Nanobody substitutions against a phage head closure protein

The target is the phage head closure protein from Hyphomicrobiaceae, possibly a single domain of it: MSSVKRPPPIGAMRDRFVLEAPTRTADGSGGVYETWIAIAEVWGALIASSGSERFVNGRIEGRITHEVWIRTRADVAPSTRLRLGTRLLHIRAVLIGDQVRHRMRLLCEERDL

The starting nanobody, numbered sequentially along its chain, is: QVQLVESGGGSAQPGGSLRLSCAVSGSLGSRFSMGWFRQAPGKQRELVARIQSDDGDINYADSVKGRFTISRDNGWNTVYLQSNSLKPEDSAVYYCNVIEYNYYTNNFTFYWGQGTQVTVSS

The two are predicted to dock like this:
């Protein structure tokens, strides 16, 4: 039975996430190191996942712990993460959520620092 | 490939204004953002403002909301930062930034200008 996900009500989008992207910084000797830089603050709804972590093409091997619903935007990718206070939500999949209401659905794995 | 040149930095009195400009040249894909970051001595570089390419959505740091306004021309050849009600804590090197998303590689590419100094006297 496929699960049809409904966007949360507007009032449920109460969490203010910091969207972070990895950036590479040259070390001056031809090498690079990676840091995370905040590129946006986004409102969203954080929902604990109870479903399978298997996603499109069967290539998501990690555990999905949460879904996050946000307003549709172009700068979110599986290489980015959401910070909510001390919580880090690594984005594993970006799904088309509700194009009529301009929302998108992110499958996330929460990792400790 | 993508080159960014800032202008409009300088000195201001508290409560004053400066308008920063960034000329953007080169080829960009369809998904990117343009914006401004700043770095004060001894601090990490921080977001000031960004505009998304797809819907024009804008993000401001809390510290500048209501005082700074980001804008751009229709062709994304210039991005501006109107910096009003300046405070001494706004003193920093301001960097123009383009973040380009490559959907095929799932990588972001960051482009940075060389920076322009903004100094607000105390």
């Amino acid at each position: 039975m496929s699960s049809v996900k409904r966007p949360p009500p507007i009032g449920a989008m109460r969490d203010r996430f910091v969207l972070e992207a990895p950036t590479r910084t040259a070390d001056g000797s031809g090498g690079v190191y990676e840091t995370w830089i905040a590129i946006a603050e986004v409102w969203g709804a954080l929902i604990a996942s109870s479903g399978s972590e298997r996603f499109v093409n069967g290539r998501i091997e990690g555990r999905i712990t949460h879904e996050v619903w946000i307003r549709t935007r172009a700068d979110v990718a599986p290489s980015t993460r959401l910070r909510l206070g001390t919580r880090l939500l690594h984005i594993r999949a970006v799904l088309i959520g509700d194009q009529v209401r301009h929302r998108m659905r992110l499958l996330c794995e929460e990792r400790d620092l | 490939q993508v080159q960014l040149v800032e202008s409009g930095g300088g000195s201001a009195q508290p409560g004053g204004s400066l308008r920063l400009s960034c000329a953007v040249s080169g080829s960009l894909g369809s998904r990117f953002s343009m914006g401004w970051f700043r770095q004060a001595p001894g601090k990490q570089r921080e977001l000031v403002a960004r505009i998304q390419s797809d819907d024009g959505d804008i993000n401001y740091a809390d510290s500048v909301k209501g005082r700074f306004t980001i804008s751009r021309d229709n062709g994304w050849n210039t991005v501006y930062l109107q910096s009003n009600s300046l405070k001494p804590e706004d003193s920093a090197v301001y960097y123009c930034n383009v973040i380009e998303y490559n959907y095929y590689t799932n990588n972001f590419t960051f482009y940075w200008g060389q920076g322009t100094q903004v100094t607000v006297s105390s």

All structures and effects on binding described here come from computational prediction, not from laboratory measurement.

1. There is reason to expect that Arg50Tyr, in the binder's CDR2, makes binding weaker than in the starting design, which is the first reference. Arg50 lies against target Ile39, hydrogen bonds to its backbone and forms a salt bridge with target Asp75, although it also sits near the like charge of target Arg73. The tyrosine variant cannot be placed reliably on the target. A rigid, neutral ring probably cannot reproduce the reach and hydrogen bonding of arginine, and the reference stands.

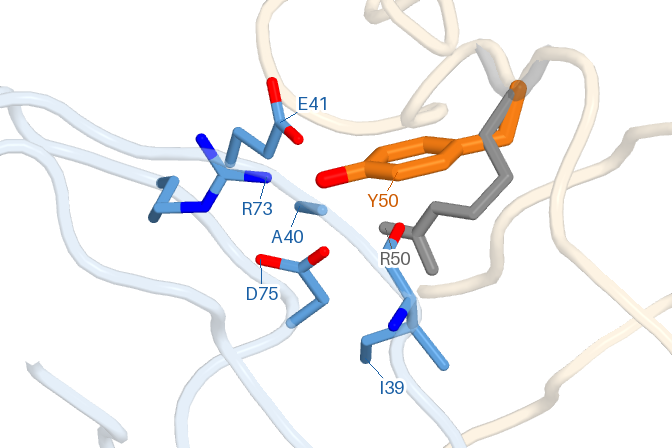
Arg50Tyr is laid onto the earlier design's pose near target Ile39, Arg73 and Asp75, with the old side chain gray, the new one orange and target residues blue. Each close-up shows one of several predicted models, with close polar atoms joined by dashes; the text goes by what most predictions agree on, which may be fewer bonds.

2. Gln52Arg in CDR2, together with Tyr101Pro in CDR3, is expected to weaken binding. In the reference, Gln52 touches and hydrogen bonds to target Asp75, while Tyr101 rests on target Ala77. The variant has no dependable pose and is dropped. Arginine may be too long for the glutamine's place, and proline restricts the loop backbone, but the two effects cannot be separated.

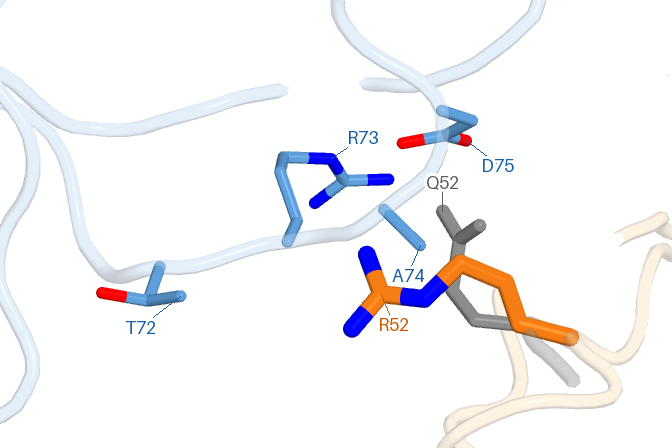
Gln52Arg is shown with target Thr72, Arg73, Ala74 and Asp75.

3. The model indicates that Arg50Ala weakens the interface. A methyl group can supply neither the hydrogen bond to target Ile39 nor the salt bridge to target Asp75, and the binding mode becomes uncertain. Since both a large and a small replacement fare poorly, the problem is more likely the loss of arginine's interactions than simple crowding. Arg50 stays.

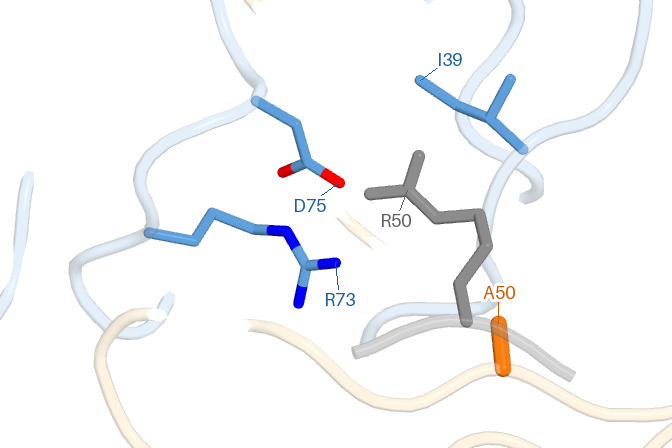
Arg50Ala is shown with target Ile39, Arg73 and Asp75.

4. Asn106Trp, in CDR3, probably gives a much better binder, according to the prediction. Asn106 contacts target Pro78 and makes a backbone hydrogen bond to target Ser79. Tryptophan keeps both interactions and also covers target Ala77, plausibly because its broad ring suits this small nonpolar patch. The surrounding loop adjusts: binder Tyr101 moves from target Ala77 to Asp75, and binder Tyr103 gains a hydrogen bond to the backbone of target Ala74. This variant becomes the reference.

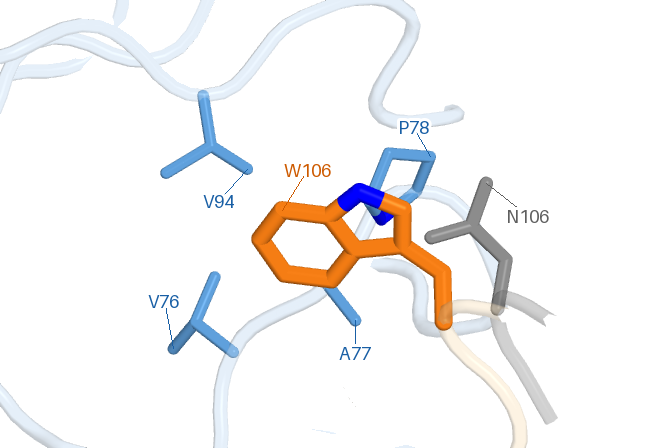
Asn106Trp is shown with target Val76, Ala77, Pro78 and Val94.

5. Following Tyr101Lys, the target is predicted to be bound far less well than by the reference. Lysine trades the tyrosine's packing on target Asp75 for hydrogen bonds to the backbone of target Ala74 and Val76, and binder Tyr103 loses its own bond to Ala74. Stripping water from a charged amine is costly, and the new bonds may not repay that cost or the lost packing. Tyr101 is retained.

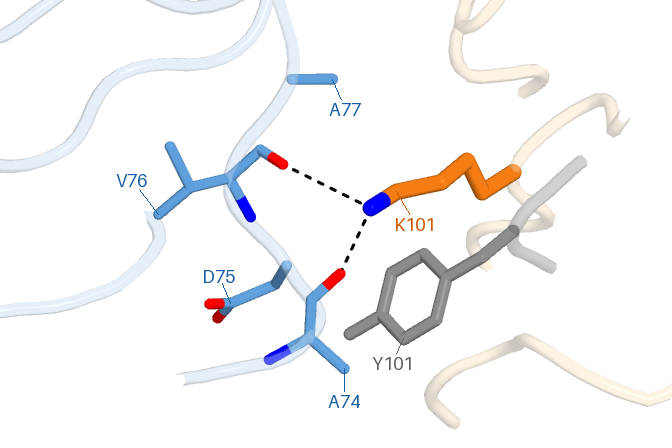
Tyr101Lys is shown with target Ala74, Asp75, Val76 and Ala77.

6. With Tyr103Glu and Trp106Leu, both in CDR3, the modelled complex seems much more loosely bound. In this reference, Tyr103 hydrogen bonds to the backbone of target Ala74, and Trp106 covers target Ala77 and Pro78. No credible pose emerges for the variant, which is discarded. Removing both aromatic groups may leave the loop poorly anchored, though the share of each is unknown.

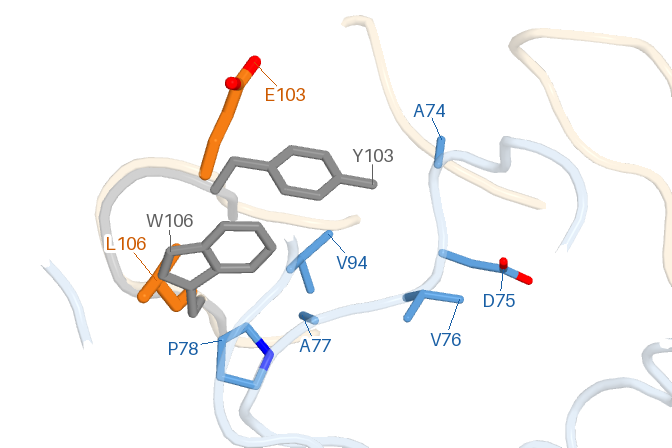
Trp106Leu and Tyr103Glu are shown with target Ala74 through Pro78 and Val94.

7. There is reason to expect that Tyr101Leu, Tyr104Asp, Asn107Gln and Phe108Leu, all in CDR3, together make binding stronger. Leu101 rests on target Ala74 instead of Asp75. Leu108 keeps the phenylalanine's contacts with target Asp75 and Ala77 but gives up Thr80. Binder positions 104 and 107 make no lasting contact before or after.

The interface also rearranges. Binder Ser33 gains a hydrogen bond to target Asp75, Phe37 reaches target Ile39, and Gln52 meets target Arg73. Binder Arg50 loses both its salt bridge to target Asp75 and its unfavorable closeness to target Arg73, while Tyr103 releases target Ala74. The smaller leucines may let the surfaces settle together differently, but no single substitution can be credited. All four are carried into the new reference.

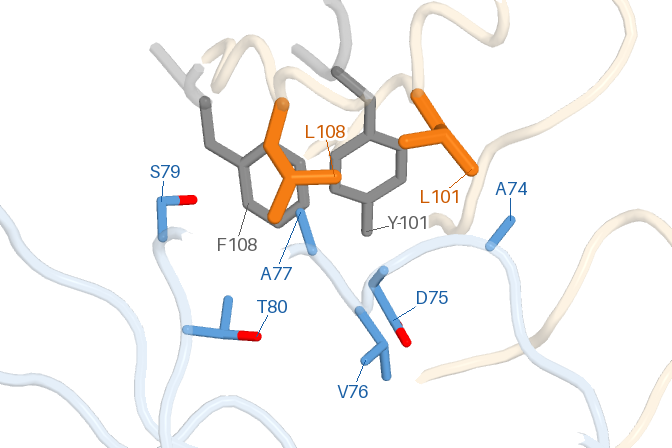
Phe108Leu and Tyr101Leu are shown with target Ala74 through Ala77, Ser79 and Thr80.

8. Arg31Pro in CDR1, Arg50Lys and Asp55Asn in CDR2, and Leu108Thr in CDR3 are together expected to weaken binding sharply. In the reference, Arg31 only grazes the target's loop at Thr72 to Ala74, Arg50 bonds to the backbone of target Ile39, Asp55 pairs with target Arg71, and Leu108 lies on target Asp75 and Ala77. The variant's placement is unresolved, and it is set aside. Lysine's shorter reach or threonine's smaller nonpolar surface could contribute, but the cause is not isolated.

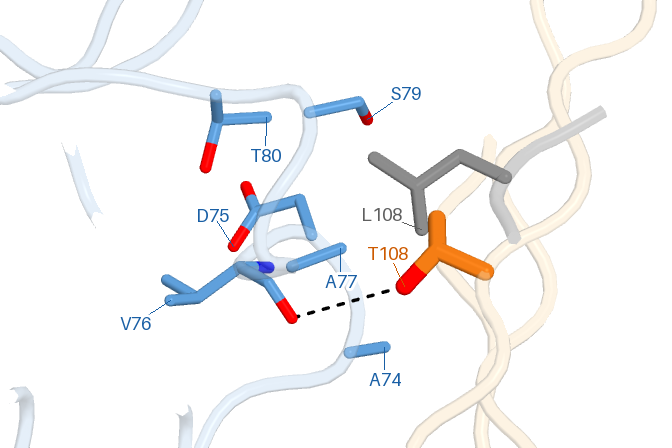
Leu108Thr is shown with target Ala74 through Ala77, Ser79 and Thr80.

9. The model indicates that Tyr103Glu and Trp106Leu, now made in the current reference, strengthen the interface. Here Tyr103 has no persistent target contact, and Trp106 has shifted to target Val94. Glu103 likewise stays clear of the target, Leu106 brushes target Ala77 and Pro78, and binder Arg31 gains packing on target Ala74. These modest changes do not fully explain the gain. The contrast with variant 6 suggests that the aromatic residues become replaceable once the rearranged interface no longer relies on their earlier contacts. This variant becomes the reference.

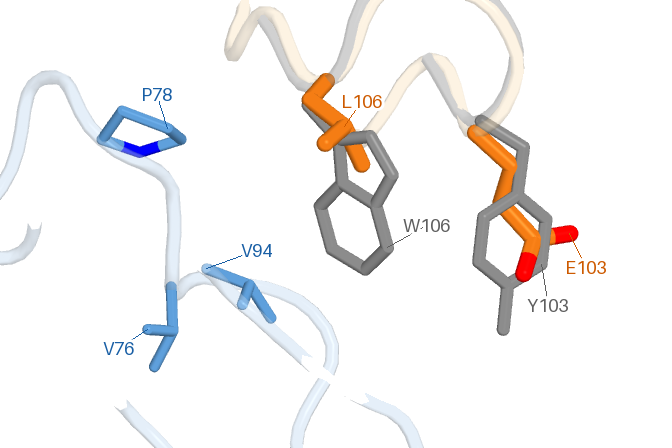
Trp106Leu and Tyr103Glu are shown with target Val76, Pro78 and Val94.

10. Asn59His in CDR2 with Ile99Arg in CDR3 probably gives a much worse binder, as modelled. Asn59 hydrogen bonds to target Arg73 and the backbone of target Glu41, and Ile99 fits against target Ile39 and Asp75. The variant finds no convincing pose and is not kept. Histidine changes the hydrogen bonding geometry, while arginine brings length and charge to a site held by a compact hydrocarbon; either could be responsible.

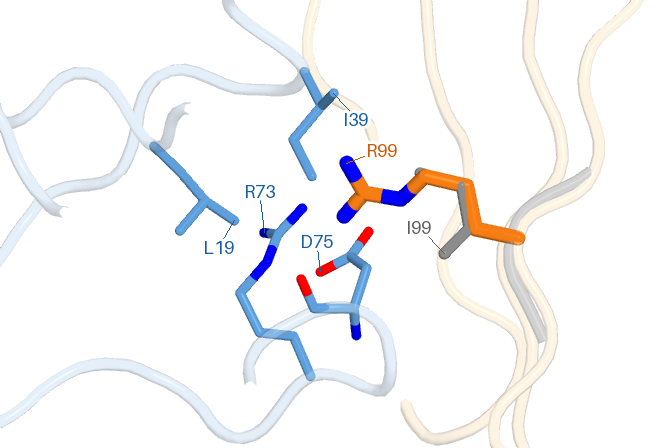
Ile99Arg is laid onto the earlier design's pose near target Leu19, Ile39, Arg73 and Asp75.

11. Following Ile99Met, the target is predicted to be bound much less well than by the reference. Methionine is also nonpolar, yet the model can no longer position the binder with confidence. The contact with target Ile39 and Asp75 apparently depends on shape as well as hydrophobicity, with short, branched isoleucine fitting where a longer, flexible chain does not. Ile99 stays.

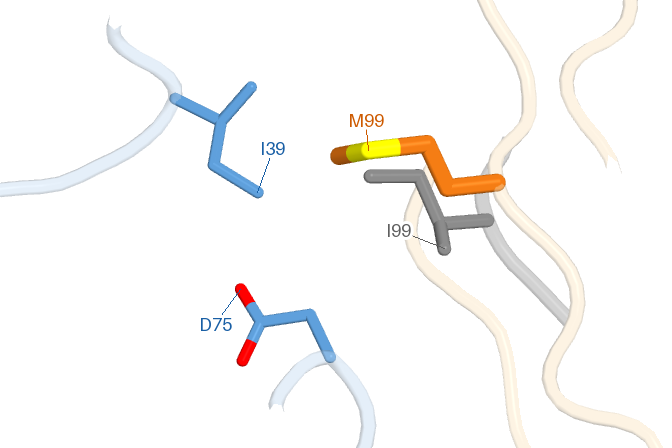
Ile99Met is shown with target Ile39 and Asp75.

12. With Asp54Glu and Asp57Glu in CDR2 and Leu106Phe and Gln107Asp in CDR3, the predicted complex seems far more loosely bound. Glu57 preserves the salt bridge to target Arg71 but loses the aspartate's packing against it. Asp54 skims target Thr72 to Ala74, whereas Glu54 skims only Thr72. Phe106 touches target Ala77 and Pro78 as lightly as leucine does, and binder position 107 remains out of contact. The longer acids may fit less closely, but these small differences do not account for so large a decline. The reference is unchanged.

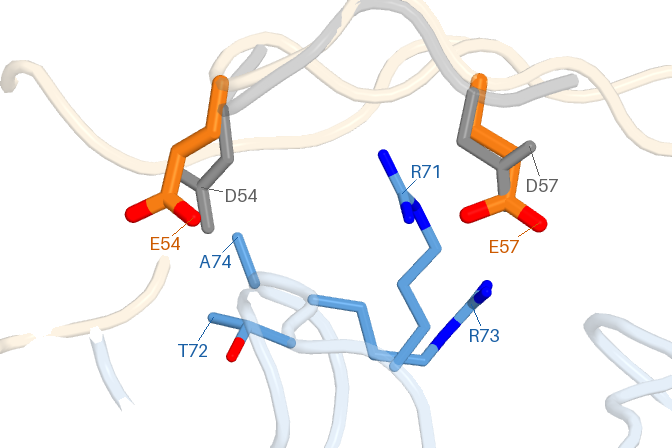
Asp57Glu and Asp54Glu are shown with target Arg71, Thr72, Arg73 and Ala74.

13. There is reason to expect that Phe32Thr in CDR1, Asp55Pro in CDR2, and Leu106Pro and Leu108Tyr in CDR3 together make binding much weaker. Phe32 and Leu106 lie at the fringe of the interface, Asp55 pairs with target Arg71, and Leu108 contacts target Asp75 and Ala77. No trustworthy pose results. The prolines may distort their loops, or tyrosine may crowd the leucine's site, but this variant cannot distinguish the causes. None of the four is kept.

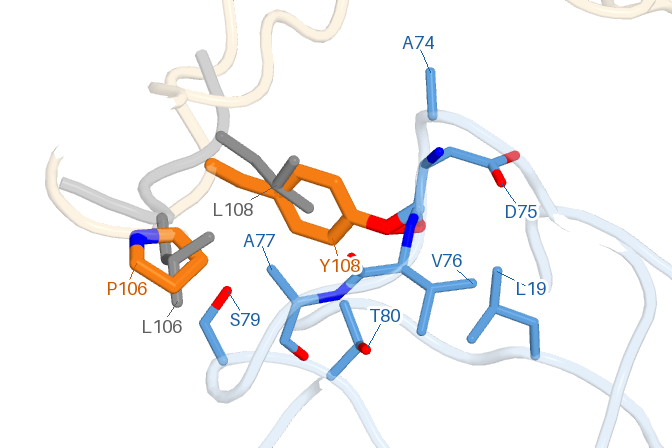
Leu108Tyr and Leu106Pro are shown with target Leu19, Ala74 through Ala77, Ser79 and Thr80.

14. Arg50Val with Asp54Thr, both in CDR2, is expected to weaken binding greatly. Val50 loses the arginine's packing and backbone hydrogen bond at target Ile39 and makes only glancing contact with target Arg73. Thr54 just reaches target Ala74, while binder Arg31 and Leu101 both lose their packing on that residue. The earlier single substitutions make the loss of Arg50 the likelier cause, although Thr54 may contribute. The reference stands.

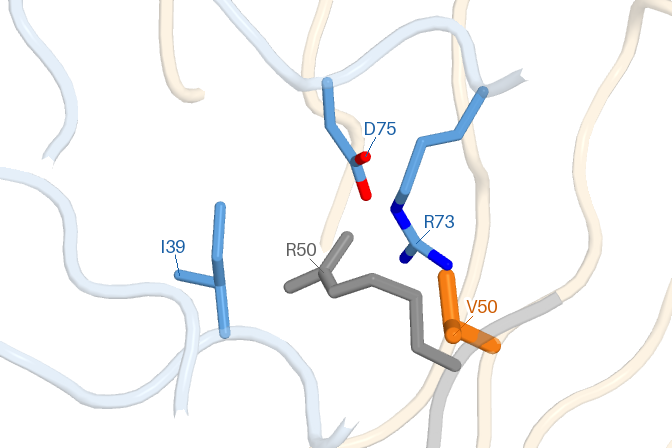
Arg50Val is shown with target Ile39, Arg73 and Asp75.

15. The model indicates that Asp55Ser, in CDR2, leaves the strength of the interface about the same. The salt bridge to target Arg71 disappears, and serine makes no regular contact in its place. The bridge apparently adds little, perhaps because binder Asp57 also pairs with that arginine. With no clear gain, Asp55 is retained.

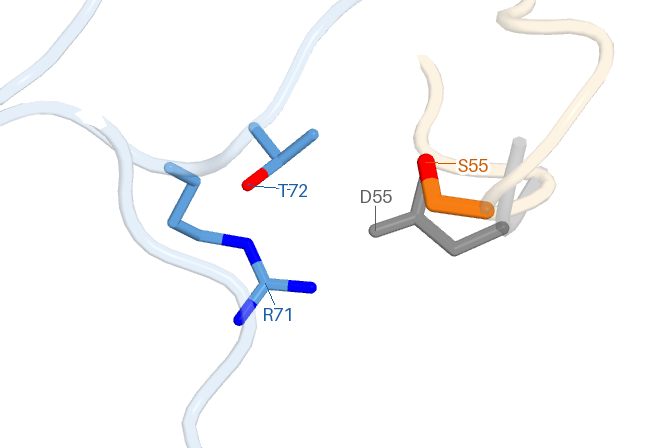
Asp55Ser is shown with target Arg71 and Thr72.

16. Gln52Tyr is predicted to give what is probably a much poorer binder. In this reference, Gln52 lies against target Arg73 and hydrogen bonds to target Asp75 and the backbone of target Ala74. The tyrosine variant has no well-defined pose. A bulky ring with a distant hydroxyl is unlikely to match the placement of the glutamine amide against this loop, and Gln52 stays.

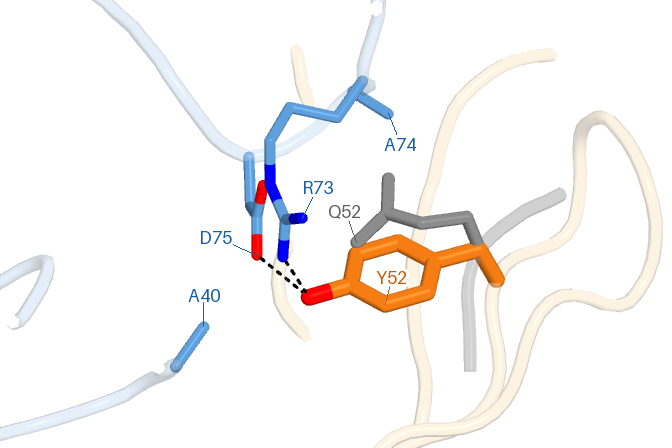
Gln52Tyr is shown with target Ala40, Arg73, Ala74 and Asp75.

17. Following Gln52Ser and Asp54Arg, the target is expected to be bound far less well than by the reference. The binder's position again becomes uncertain. Serine is probably too short to make the glutamine's bonds to target Ala74 and Asp75, while Arg54 puts a positive charge where aspartate lightly touches a loop bearing target Arg73. Either may matter, and neither is kept.

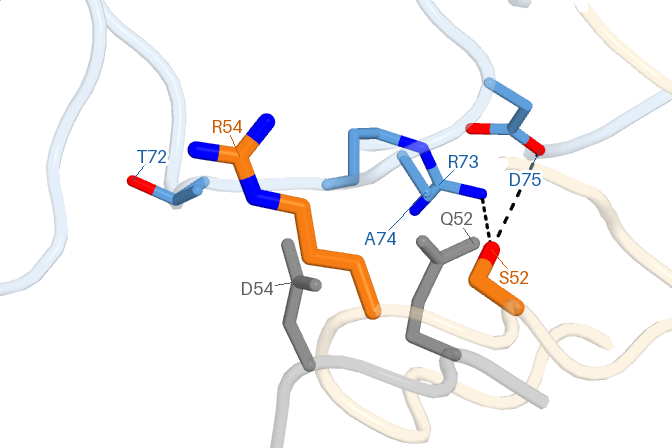
Gln52Ser and Asp54Arg are shown with target Thr72, Arg73, Ala74 and Asp75.

18. With Ile99Asn, the modelled complex seems much more loosely bound, and no pose is reliable. Asparagine is compact, but it offers a polar amide where isoleucine presents hydrocarbon to target Ile39 and Asp75. Taken with the methionine variant, this suggests that the site needs both the shape and the nonpolar character of isoleucine. The reference stands.

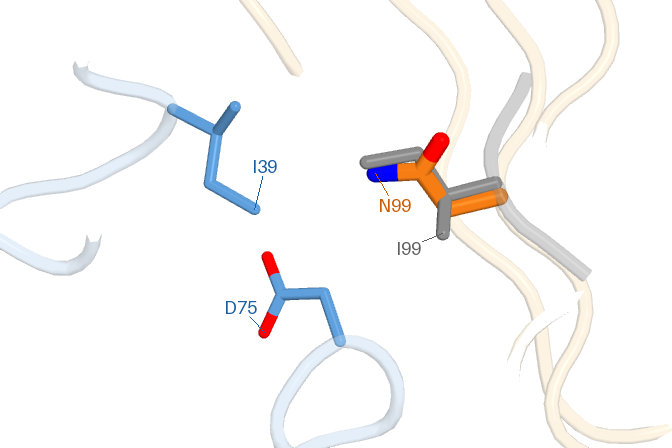
Ile99Asn is shown with target Ile39 and Asp75.

The best design overall is variant 9, which has a confidently modelled interface and is predicted to bind far better than the start. It differs by Tyr101Leu, Tyr103Glu, Tyr104Asp, Asn106Leu, Asn107Gln and Phe108Leu, all in CDR3.

Its sequence is: QVQLVESGGGSAQPGGSLRLSCAVSGSLGSRFSMGWFRQAPGKQRELVARIQSDDGDINYADSVKGRFTISRDNGWNTVYLQSNSLKPEDSAVYYCNVIELNEDTLQLTFYWGQGTQVTVSS

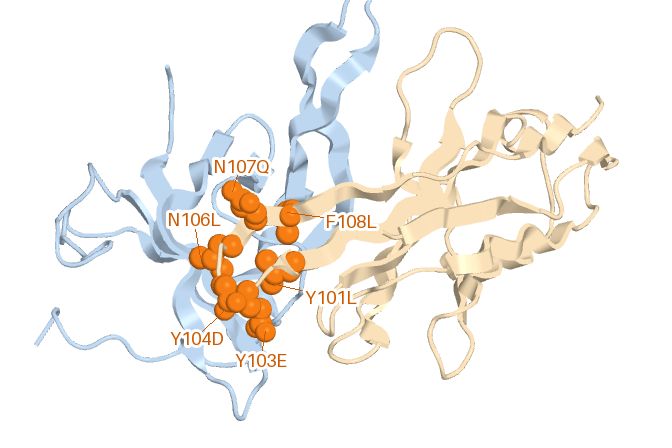
The whole final complex is shown with the target pale blue, the binder pale orange and the side chains that differ from the start as orange spheres.

The predictions favor a binder that combines nonpolar packing on the target's strand around Ile39 with closely fitted contacts to its loop from Arg73 to Ala77. On the strand, they favor arginine at binder position 50 for the backbone hydrogen bond and isoleucine at 99 for packing, supported by framework Phe37 and Leu47. On the loop, they favor glutamine at binder position 52, with Ser33 also bonding to target Asp75 and with Leu101 and Leu108 covering target Ala74 and Ala77. Binder Asn59 and Asp57 add polar contacts to target Arg73 and Arg71, respectively, though neither is tested alone, while the salt bridge from Asp55 appears dispensable.

The predictions argue against replacing binder Arg50 or Gln52, against longer or polar side chains at 99, and against lysine at 101. The value of aromatic residues at 103 and 106 depends on the rest of CDR3, so a substitution there is best judged in the design that will carry it.